# A nanobody against a TfoX N-terminal domain-containing protein

The target was a TfoX N-terminal domain-containing protein from Pseudomonadota.

Target sequence: MVAKSRKMIEGDVALSHGEELFAQLASFYATPQTEYPVERAKLFGFDCLRINGKVFAKLHNGHLVMKLPANRIEALVDSAQVSAYEHRGRVLKEWGVIESSKDIISLAEEARGFAGN

Starting nanobody, numbered sequentially along the chain: EVQLVESGGGVVQPGGSLRLSCAASGFTLSNYADYWYRQAAGIERELIAAIFNPTNKLYVDSVKGRFTISRDNSENTMYLQMNSLRAEDTGLYYCARMSVRLRERGGGIDFEPSWGQGTLVTVSS

The two are predicted to dock like this:
Amino acid sequence: MVAKSRKMIEGDVALSHGEELFAQLASFYATPQTEYPVERAKLFGFDCLRINGKVFAKLHNGHLVMKLPANRIEALVDSAQVSAYEHRGRVLKEWGVIESSKDIISLAEEARGFAGN
Amino acid sequence: EVQLVESGGGVVQPGGSLRLSCAASGFTLSNYADYWYRQAAGIERELIAAIFNPTNKLYVDSVKGRFTISRDNSENTMYLQMNSLRAEDTGLYYCARMSVRLRERGGGIDFEPSWGQGTLVTVSS
Repeated sequence: MVAKSRKMIEGDVALSHGEELFAQLASFYATPQTEYPVERAKLFGFDCLRINGKVFAKLHNGHLVMKLPANRIEALVDSAQVSAYEHRGRVLKEWGVIESSKDIISLAEEARGFAGN
Repeated sequence: EVQLVESGGGVVQPGGSLRLSCAASGFTLSNYADYWYRQAAGIERELIAAIFNPTNKLYVDSVKGRFTISRDNSENTMYLQMNSLRAEDTGLYYCARMSVRLRERGGGIDFEPSWGQGTLVTVSS
């Protein structure tokens, strides 16, 4: 009998896929780096990552949402890596819900660069 | 509460190899980053490698190509394979784990850092 993961023992609460992706990013950006200081913040109840005061990633209802150029969002939607992000009945063209990514940290770096300009 | 124990340090000649281990025990909801730091005499502890998942690893320039971080989740153990060791690699090596848990109120994620006690690596001719 193979032992179960410890995160399934005694009161563990399973993270959603989006929460898992966000936690990877938050851990990465908490790692000491001198080039582009990323700030973790909670804004309007959302756990967020910001660069120069601008949010480029946030956790919304268990989903990781990222800010990227509209054409990049379109390409990622076409490849089923991203879904359209809707807020208050409007699709926001520069935001996408991350469904999957081969390299979430690399994608977040794109988002940070985009938002930081 | 996560406890970390490093092992595998020792004395080695320049050009040699060592494999450090970091065994984790205790309770955690999940973990998302494991790290190796080192501290040479008179220098602040410096990050040398990090692993976030099997495809996302970080190395400082001074160890790239020589050191490999890995982990075995079935054994709850992290490793640092050190090849082509140099005198400047001498120091006390620490592992660290950044664990996550959900906040009780309002959602969101808290981090819970844990550190090992260190294992000494001496590279001398």

All structures and binding outcomes here are predictions, with no experimental measurements behind them.

## CDR3 and CDR1 around the target's Ala23

The first step was Phe111His, in the binder's CDR3, where the phenylalanine lay against the target's Ala26, Ser27 and Arg40. The mutation rendered the binder far less potent in predicted binding. The variant could not be placed reliably on the target, so its contacts were unknown. A smaller, more polar ring was probably a poor cover for the alanine and the aliphatic stem of the arginine.

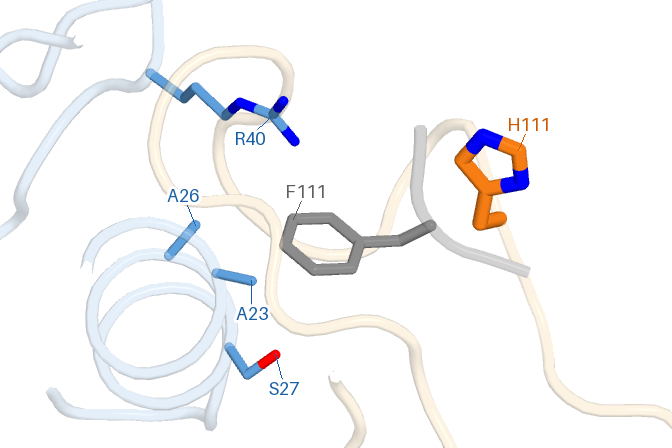
Phe111His laid onto the earlier pose, with the old side chain gray, the new one orange, and target residues Ala23, Ala26, Ser27 and Arg40 blue. These views use one predicted model apiece and draw its polar contacts as dashes; only those that persist from model to model count as bonds in the text.

Leu29Phe enlarged a CDR1 side chain that rested on the target's Asp12. The change seemed to do nothing for predicted binding, and leucine stayed. The ring touched the target's Val13 instead, apparently an even trade along the same loop.

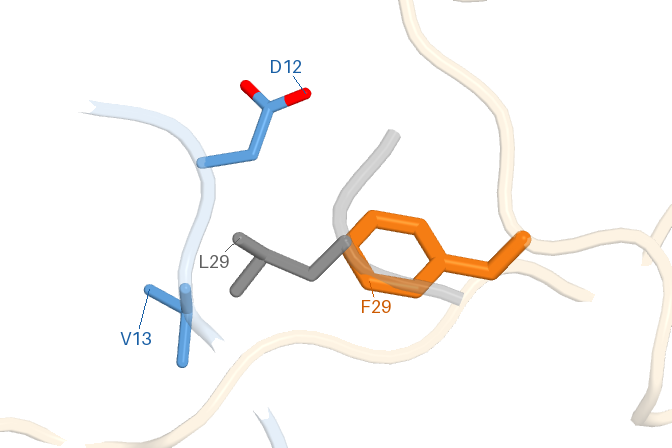
Leu29Phe beside target Asp12 and Val13, with the old binder laid onto the new pose.

Tyr32Val, also in CDR1, replaced a ring that spanned the target's Leu15, Glu20, Ala23 and Gln24. Following this mutation, the binder was predicted to bind more strongly, and the variant became the working design. Valine reached only Ala23 and Gln24. Elsewhere, binder Leu102 gained contact with target Glu19, while binder Tyr35 lost its hydrogen bond and packing with target Thr31. A compact nonpolar group may have let the binder sit better against the target helix.

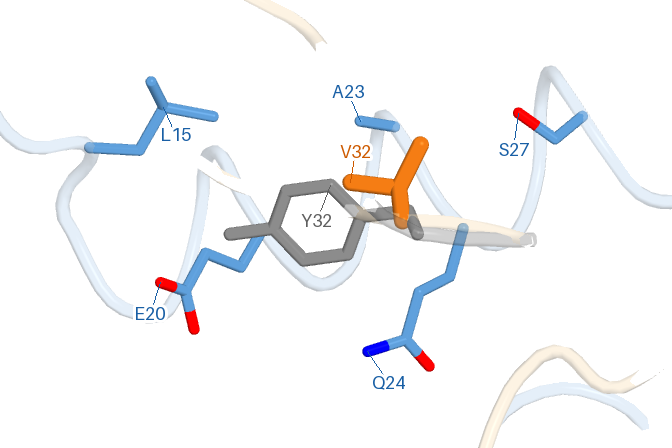
Tyr32Val with target Leu15, Glu20, Ala23, Gln24 and Ser27.

Met98Phe altered a CDR3 residue that only grazed the target's Ser27. It left the binder less potent in the prediction and was dropped. No dependable model of the complex emerged. A rigid ring may have fitted poorly where flexible methionine could adapt.

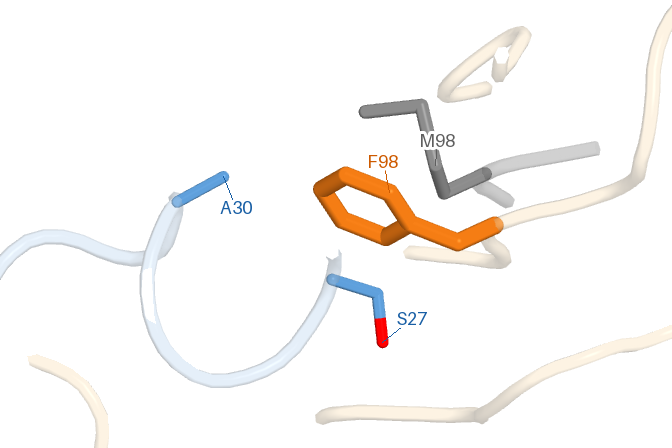
Met98Phe near target Ser27 and Ala30.

Ser30Thr added a methyl group to a CDR1 serine that touched the target's Leu15. The change appeared to make no real difference to computed binding and was not kept. Threonine leaned on the target's Glu20 instead, presumably a contact of similar worth.

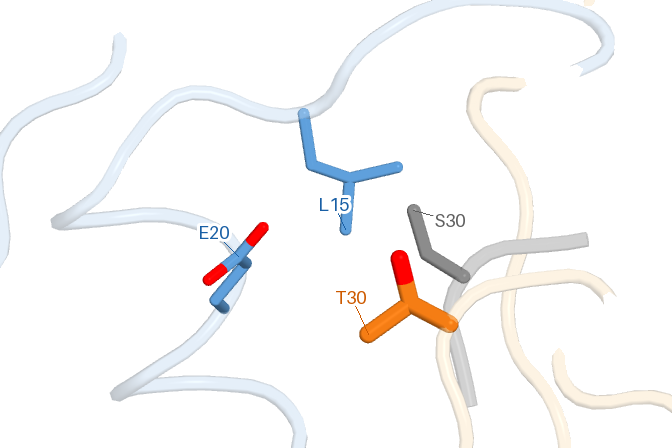
Ser30Thr with target Leu15 and Glu20.

Val32His returned to the binder position that faced the target's Ala23 and Gln24. With histidine there, the binder was expected to bind much more weakly, so valine remained. The variant had no trustworthy bound arrangement. Since valine outperformed both tyrosine and histidine, the site seemed to prefer a small aliphatic group to a ring bearing polar atoms.

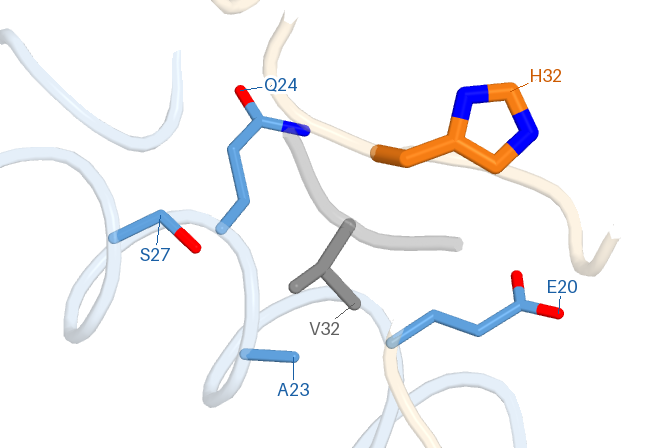
Val32His with target Glu20, Ala23, Gln24 and Ser27.

## CDR2 and CDR3 along the target helix

Asn53Phe changed a CDR2 residue that formed a hydrogen bond with the target's Gln24. The mutation lowered the binder's predicted potency and was set aside. Phe53 bonded to Gln24 through its backbone, and binder Leu58 picked up a contact with target Gln33. These probably did not make up for losing the asparagine amide, a natural partner for glutamine.

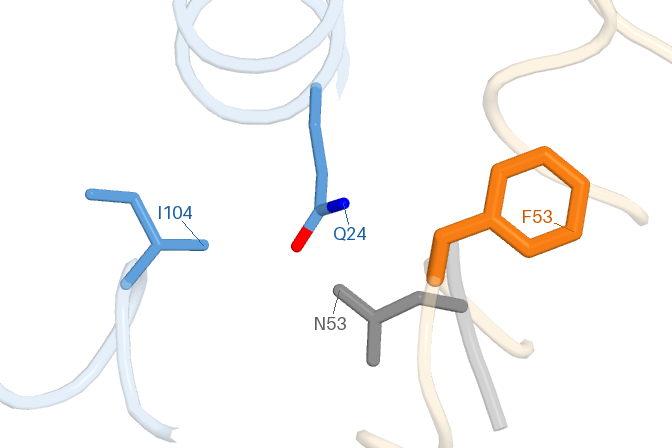
Asn53Phe with target Gln24 and Ile104.

Ile109Leu moved a branch point in CDR3. The isoleucine sat against the target's Glu19, Ala23 and Leu59, with its backbone hydrogen-bonded to Arg40 and Asp47. The change seemed to help predicted binding, and it joined Val32 in the working design. Leucine preserved the packing and extended it to the target's Leu15, although the backbone bonds were absent from this model. Branching farther from the main chain may have suited this largely nonpolar patch.

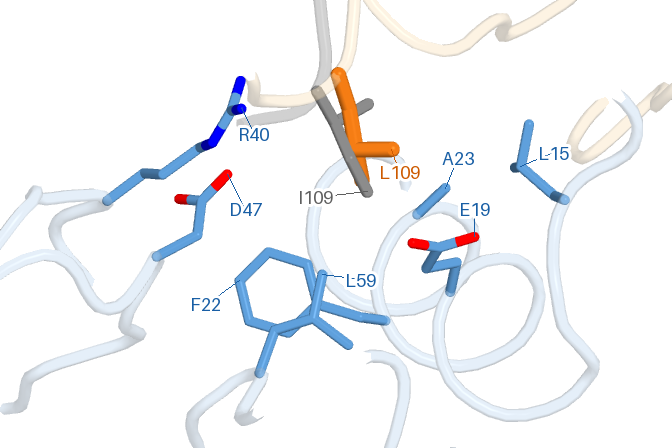
Ile109Leu among target Leu15, Glu19, Phe22, Ala23, Arg40, Asp47 and Leu59.

Pro54Asp put a charge at a CDR2 position that had no consistent contact with the target. Afterward, the binder was predicted to bind about as strongly as before, and proline was retained. Aspartate found no steady partner either, which probably explained why such different chemistry mattered so little.

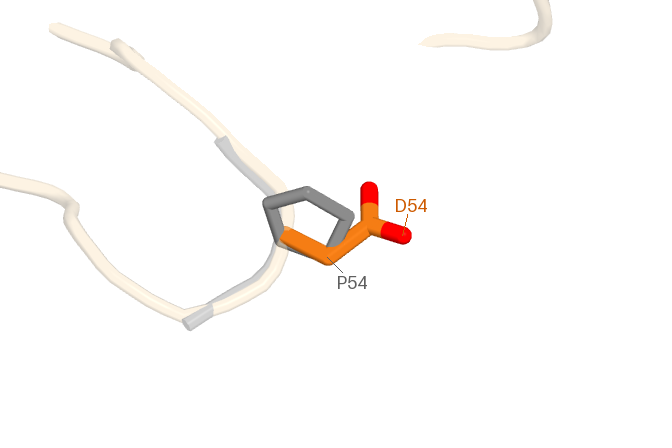
Pro54Asp, with no target residue close enough to be drawn.

Phe52Val shortened a CDR2 residue that lay across the target's Gln24, Ser27, Phe28 and Ile105 and bonded to Gln24 through its backbone. The mutation made the binder far less potent in the prediction and was discarded. Valine kept only the packing with Gln24 and Phe28, and binder Ser30 lost a hydrogen bond to target Glu20. Binder Gly107 gained a backbone bond to target Lys42, but binder Arg103 came near the similarly charged target Arg40. Valine was probably too short to bridge the hydrophobic surface from Phe28 to Ile105.

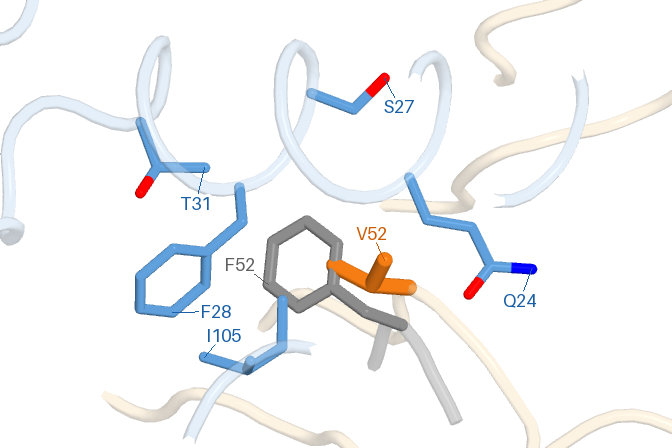
Phe52Val with target Gln24, Ser27, Phe28, Thr31 and Ile105.

## The target's Asp12 loop and Arg40 strand

Leu29Phe was tried on the current working design, in which the leucine touched the target's Asp12, Val13 and Ala14. The change seemed neither to help nor to hurt modelled binding and was not adopted. Phenylalanine contacted only Asp12, suggesting that the exact packing here counted for little.

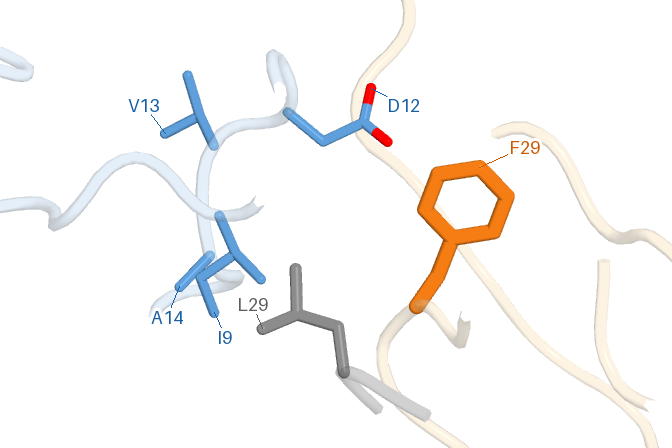
Leu29Phe with target Ile9, Asp12, Val13 and Ala14.

Gly108Thr gave a side chain to a CDR3 residue that just brushed the target's Lys42. Following the mutation, the binder was computed to bind more strongly, and Thr108 entered the working design. The threonine itself only skimmed the target's Arg40 and Lys42, but contacts shifted elsewhere. Binder Leu102 formed a backbone-to-backbone hydrogen bond with target Val13, binder Arg105 bonded to the backbone of target Ala14, and binder Thr55 met target Asp103. Meanwhile, binder Leu109 left the target's Glu19, Ala23 and Leu59. Threonine allows fewer backbone conformations than glycine, so it may have steadied CDR3 in a shape that matched the target loop.

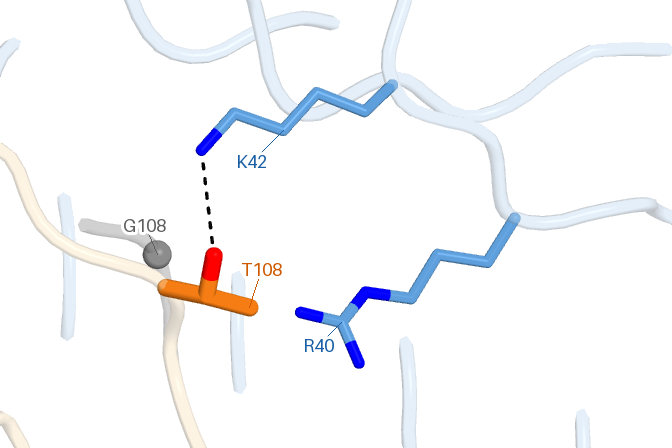
Gly108Thr near target Arg40 and Lys42.

Met98Phe was then tested in this background, with the methionine still making only glancing contact with the target's Ser27. It again rendered the binder less potent in predicted binding, and methionine stayed. The ring had no lasting target contact, and binder Thr55 parted from target Asp103. The direct contacts explained little, and the cost may have arisen within the nanobody, at the base of CDR3.

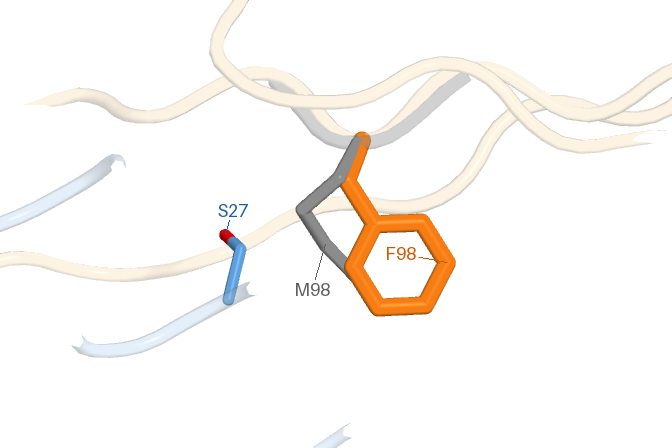
Met98Phe beside target Ser27.

Asn31Pro replaced a CDR1 residue with no regular partner on the target. The change appeared to leave predicted binding where it was and was not carried forward. Proline touched the target's Arg6, binder Leu29 exchanged target Asp12 for Ile9, and binder Thr55 lost target Asp103. The gains and losses may have cancelled.

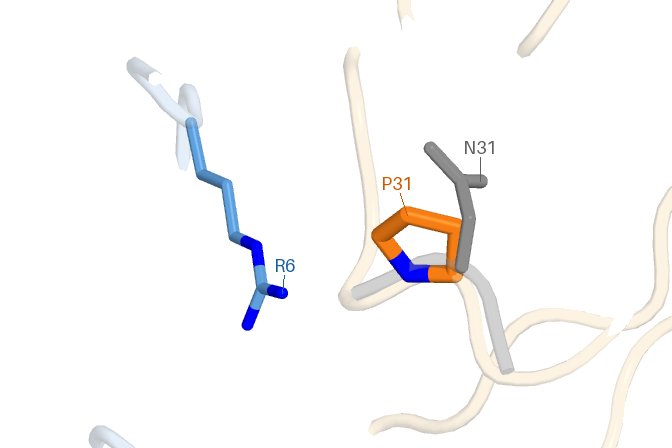
Asn31Pro beside target Arg6.

The next step applied Leu29Phe with Thr108 in place, where the leucine lay on the target's Asp12 and Val13. After it, the binder was expected to bind about as strongly as before, and the working design was unchanged. The ring scarcely reached Asp12, while binder Thr55 and Asn56 gained hydrogen bonds to the backbones of target Lys102 and Ile105, respectively. Across the backgrounds tested, either hydrophobic residue seemed to serve at this position.

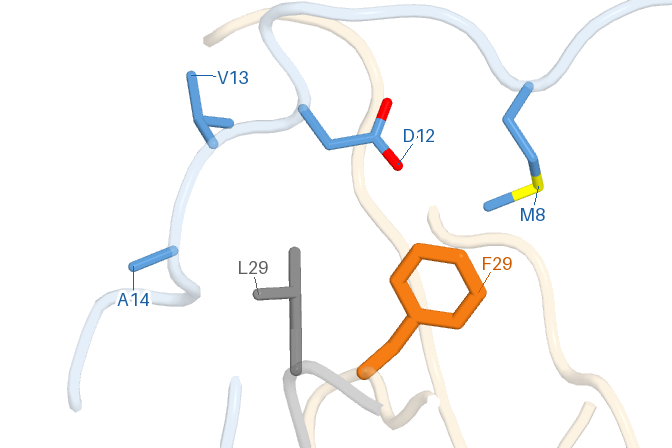
Leu29Phe with target Met8, Asp12, Val13 and Ala14.

Phe111Val removed the CDR3 ring that now covered the target's Ala23, Ala26 and Arg40. The mutation reduced the binder's modelled potency and was not kept. Valine made only faint contact with the target's Ala23, Ser27 and Arg40. Other contacts were rearranged, including a shift of binder Leu109 from target Leu15 to Glu19 and the separation of binder Leu58 from target Phe28. Together with the histidine result, this suggested that position 111 needed both bulk and nonpolar character.

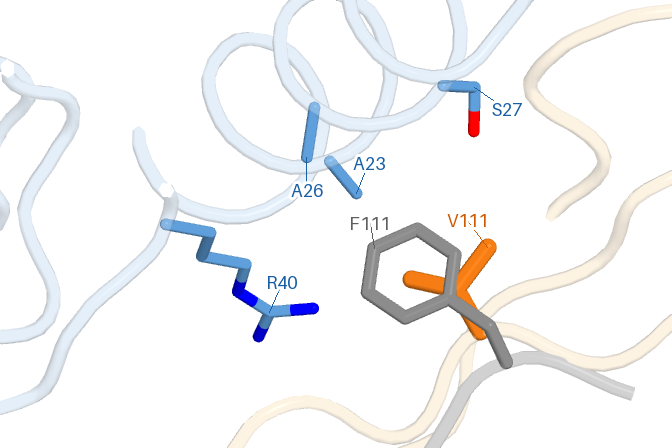
Phe111Val with target Ala23, Ala26, Ser27 and Arg40.

Leu102Met changed a CDR3 residue that held the target's Val13 by packing and by a hydrogen bond between their backbones. The change seemed to have no effect on predicted binding, so leucine remained. Methionine kept these interactions and also reached the target's Glu19. A main-chain bond is available to either residue, which may explain the tolerance.

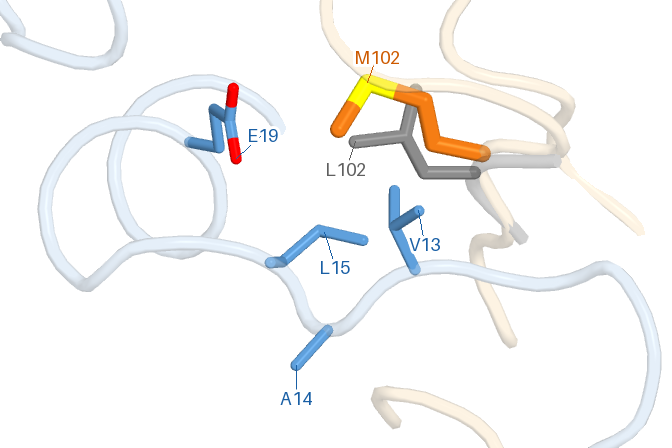
Leu102Met with target Val13, Ala14, Leu15 and Glu19.

## The interface as a whole

The best design carried Tyr32Val/Gly108Thr/Ile109Leu. It was predicted to bind far better than the starting nanobody, although confidence in its modelled interface was only moderate.

Final sequence: EVQLVESGGGVVQPGGSLRLSCAASGFTLSNVADYWYRQAAGIERELIAAIFNPTNKLYVDSVKGRFTISRDNSENTMYLQMNSLRAEDTGLYYCARMSVRLRERGGTLDFEPSWGQGTLVTVSS

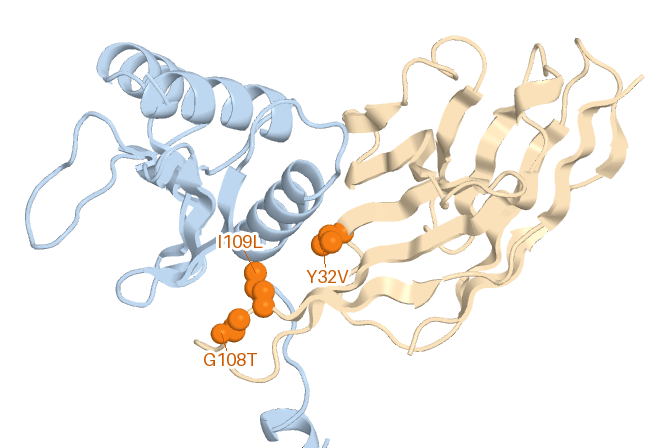
The final complex, with the target pale blue, the binder pale orange, and the side chains from Tyr32Val/Gly108Thr/Ile109Leu as orange spheres.

The predictions favored a binder with large nonpolar rings on the target helix: Phe52 on the target's Ser27, Phe28 and nearby Ile105, and Phe111 on its Ala23, Ala26 and nearby Arg40. Against the target's Ala23 and Gln24 they preferred a compact valine at binder position 32, with Asn53 supplying a hydrogen bond to Gln24.

In CDR3 they favored threonine over glycine at 108, probably for loop shape, and leucine over isoleucine at 109. In the final model, binder Leu109 touched target Leu15 and had a backbone bond to target Arg40. The binder's Leu102 paired with the backbone of target Val13, while its Arg101 and Arg105 formed salt bridges with target Asp12 and Glu19, respectively, though neither arginine was tested by mutation.

The changes to avoid, by these predictions, were shrinking either binder phenylalanine at 52 or 111, placing histidine at 32 or 111, and placing phenylalanine at 53 or 98. Binder positions 29, 30, 31, 54 and 102 tolerated the substitutions tried but gained nothing from them.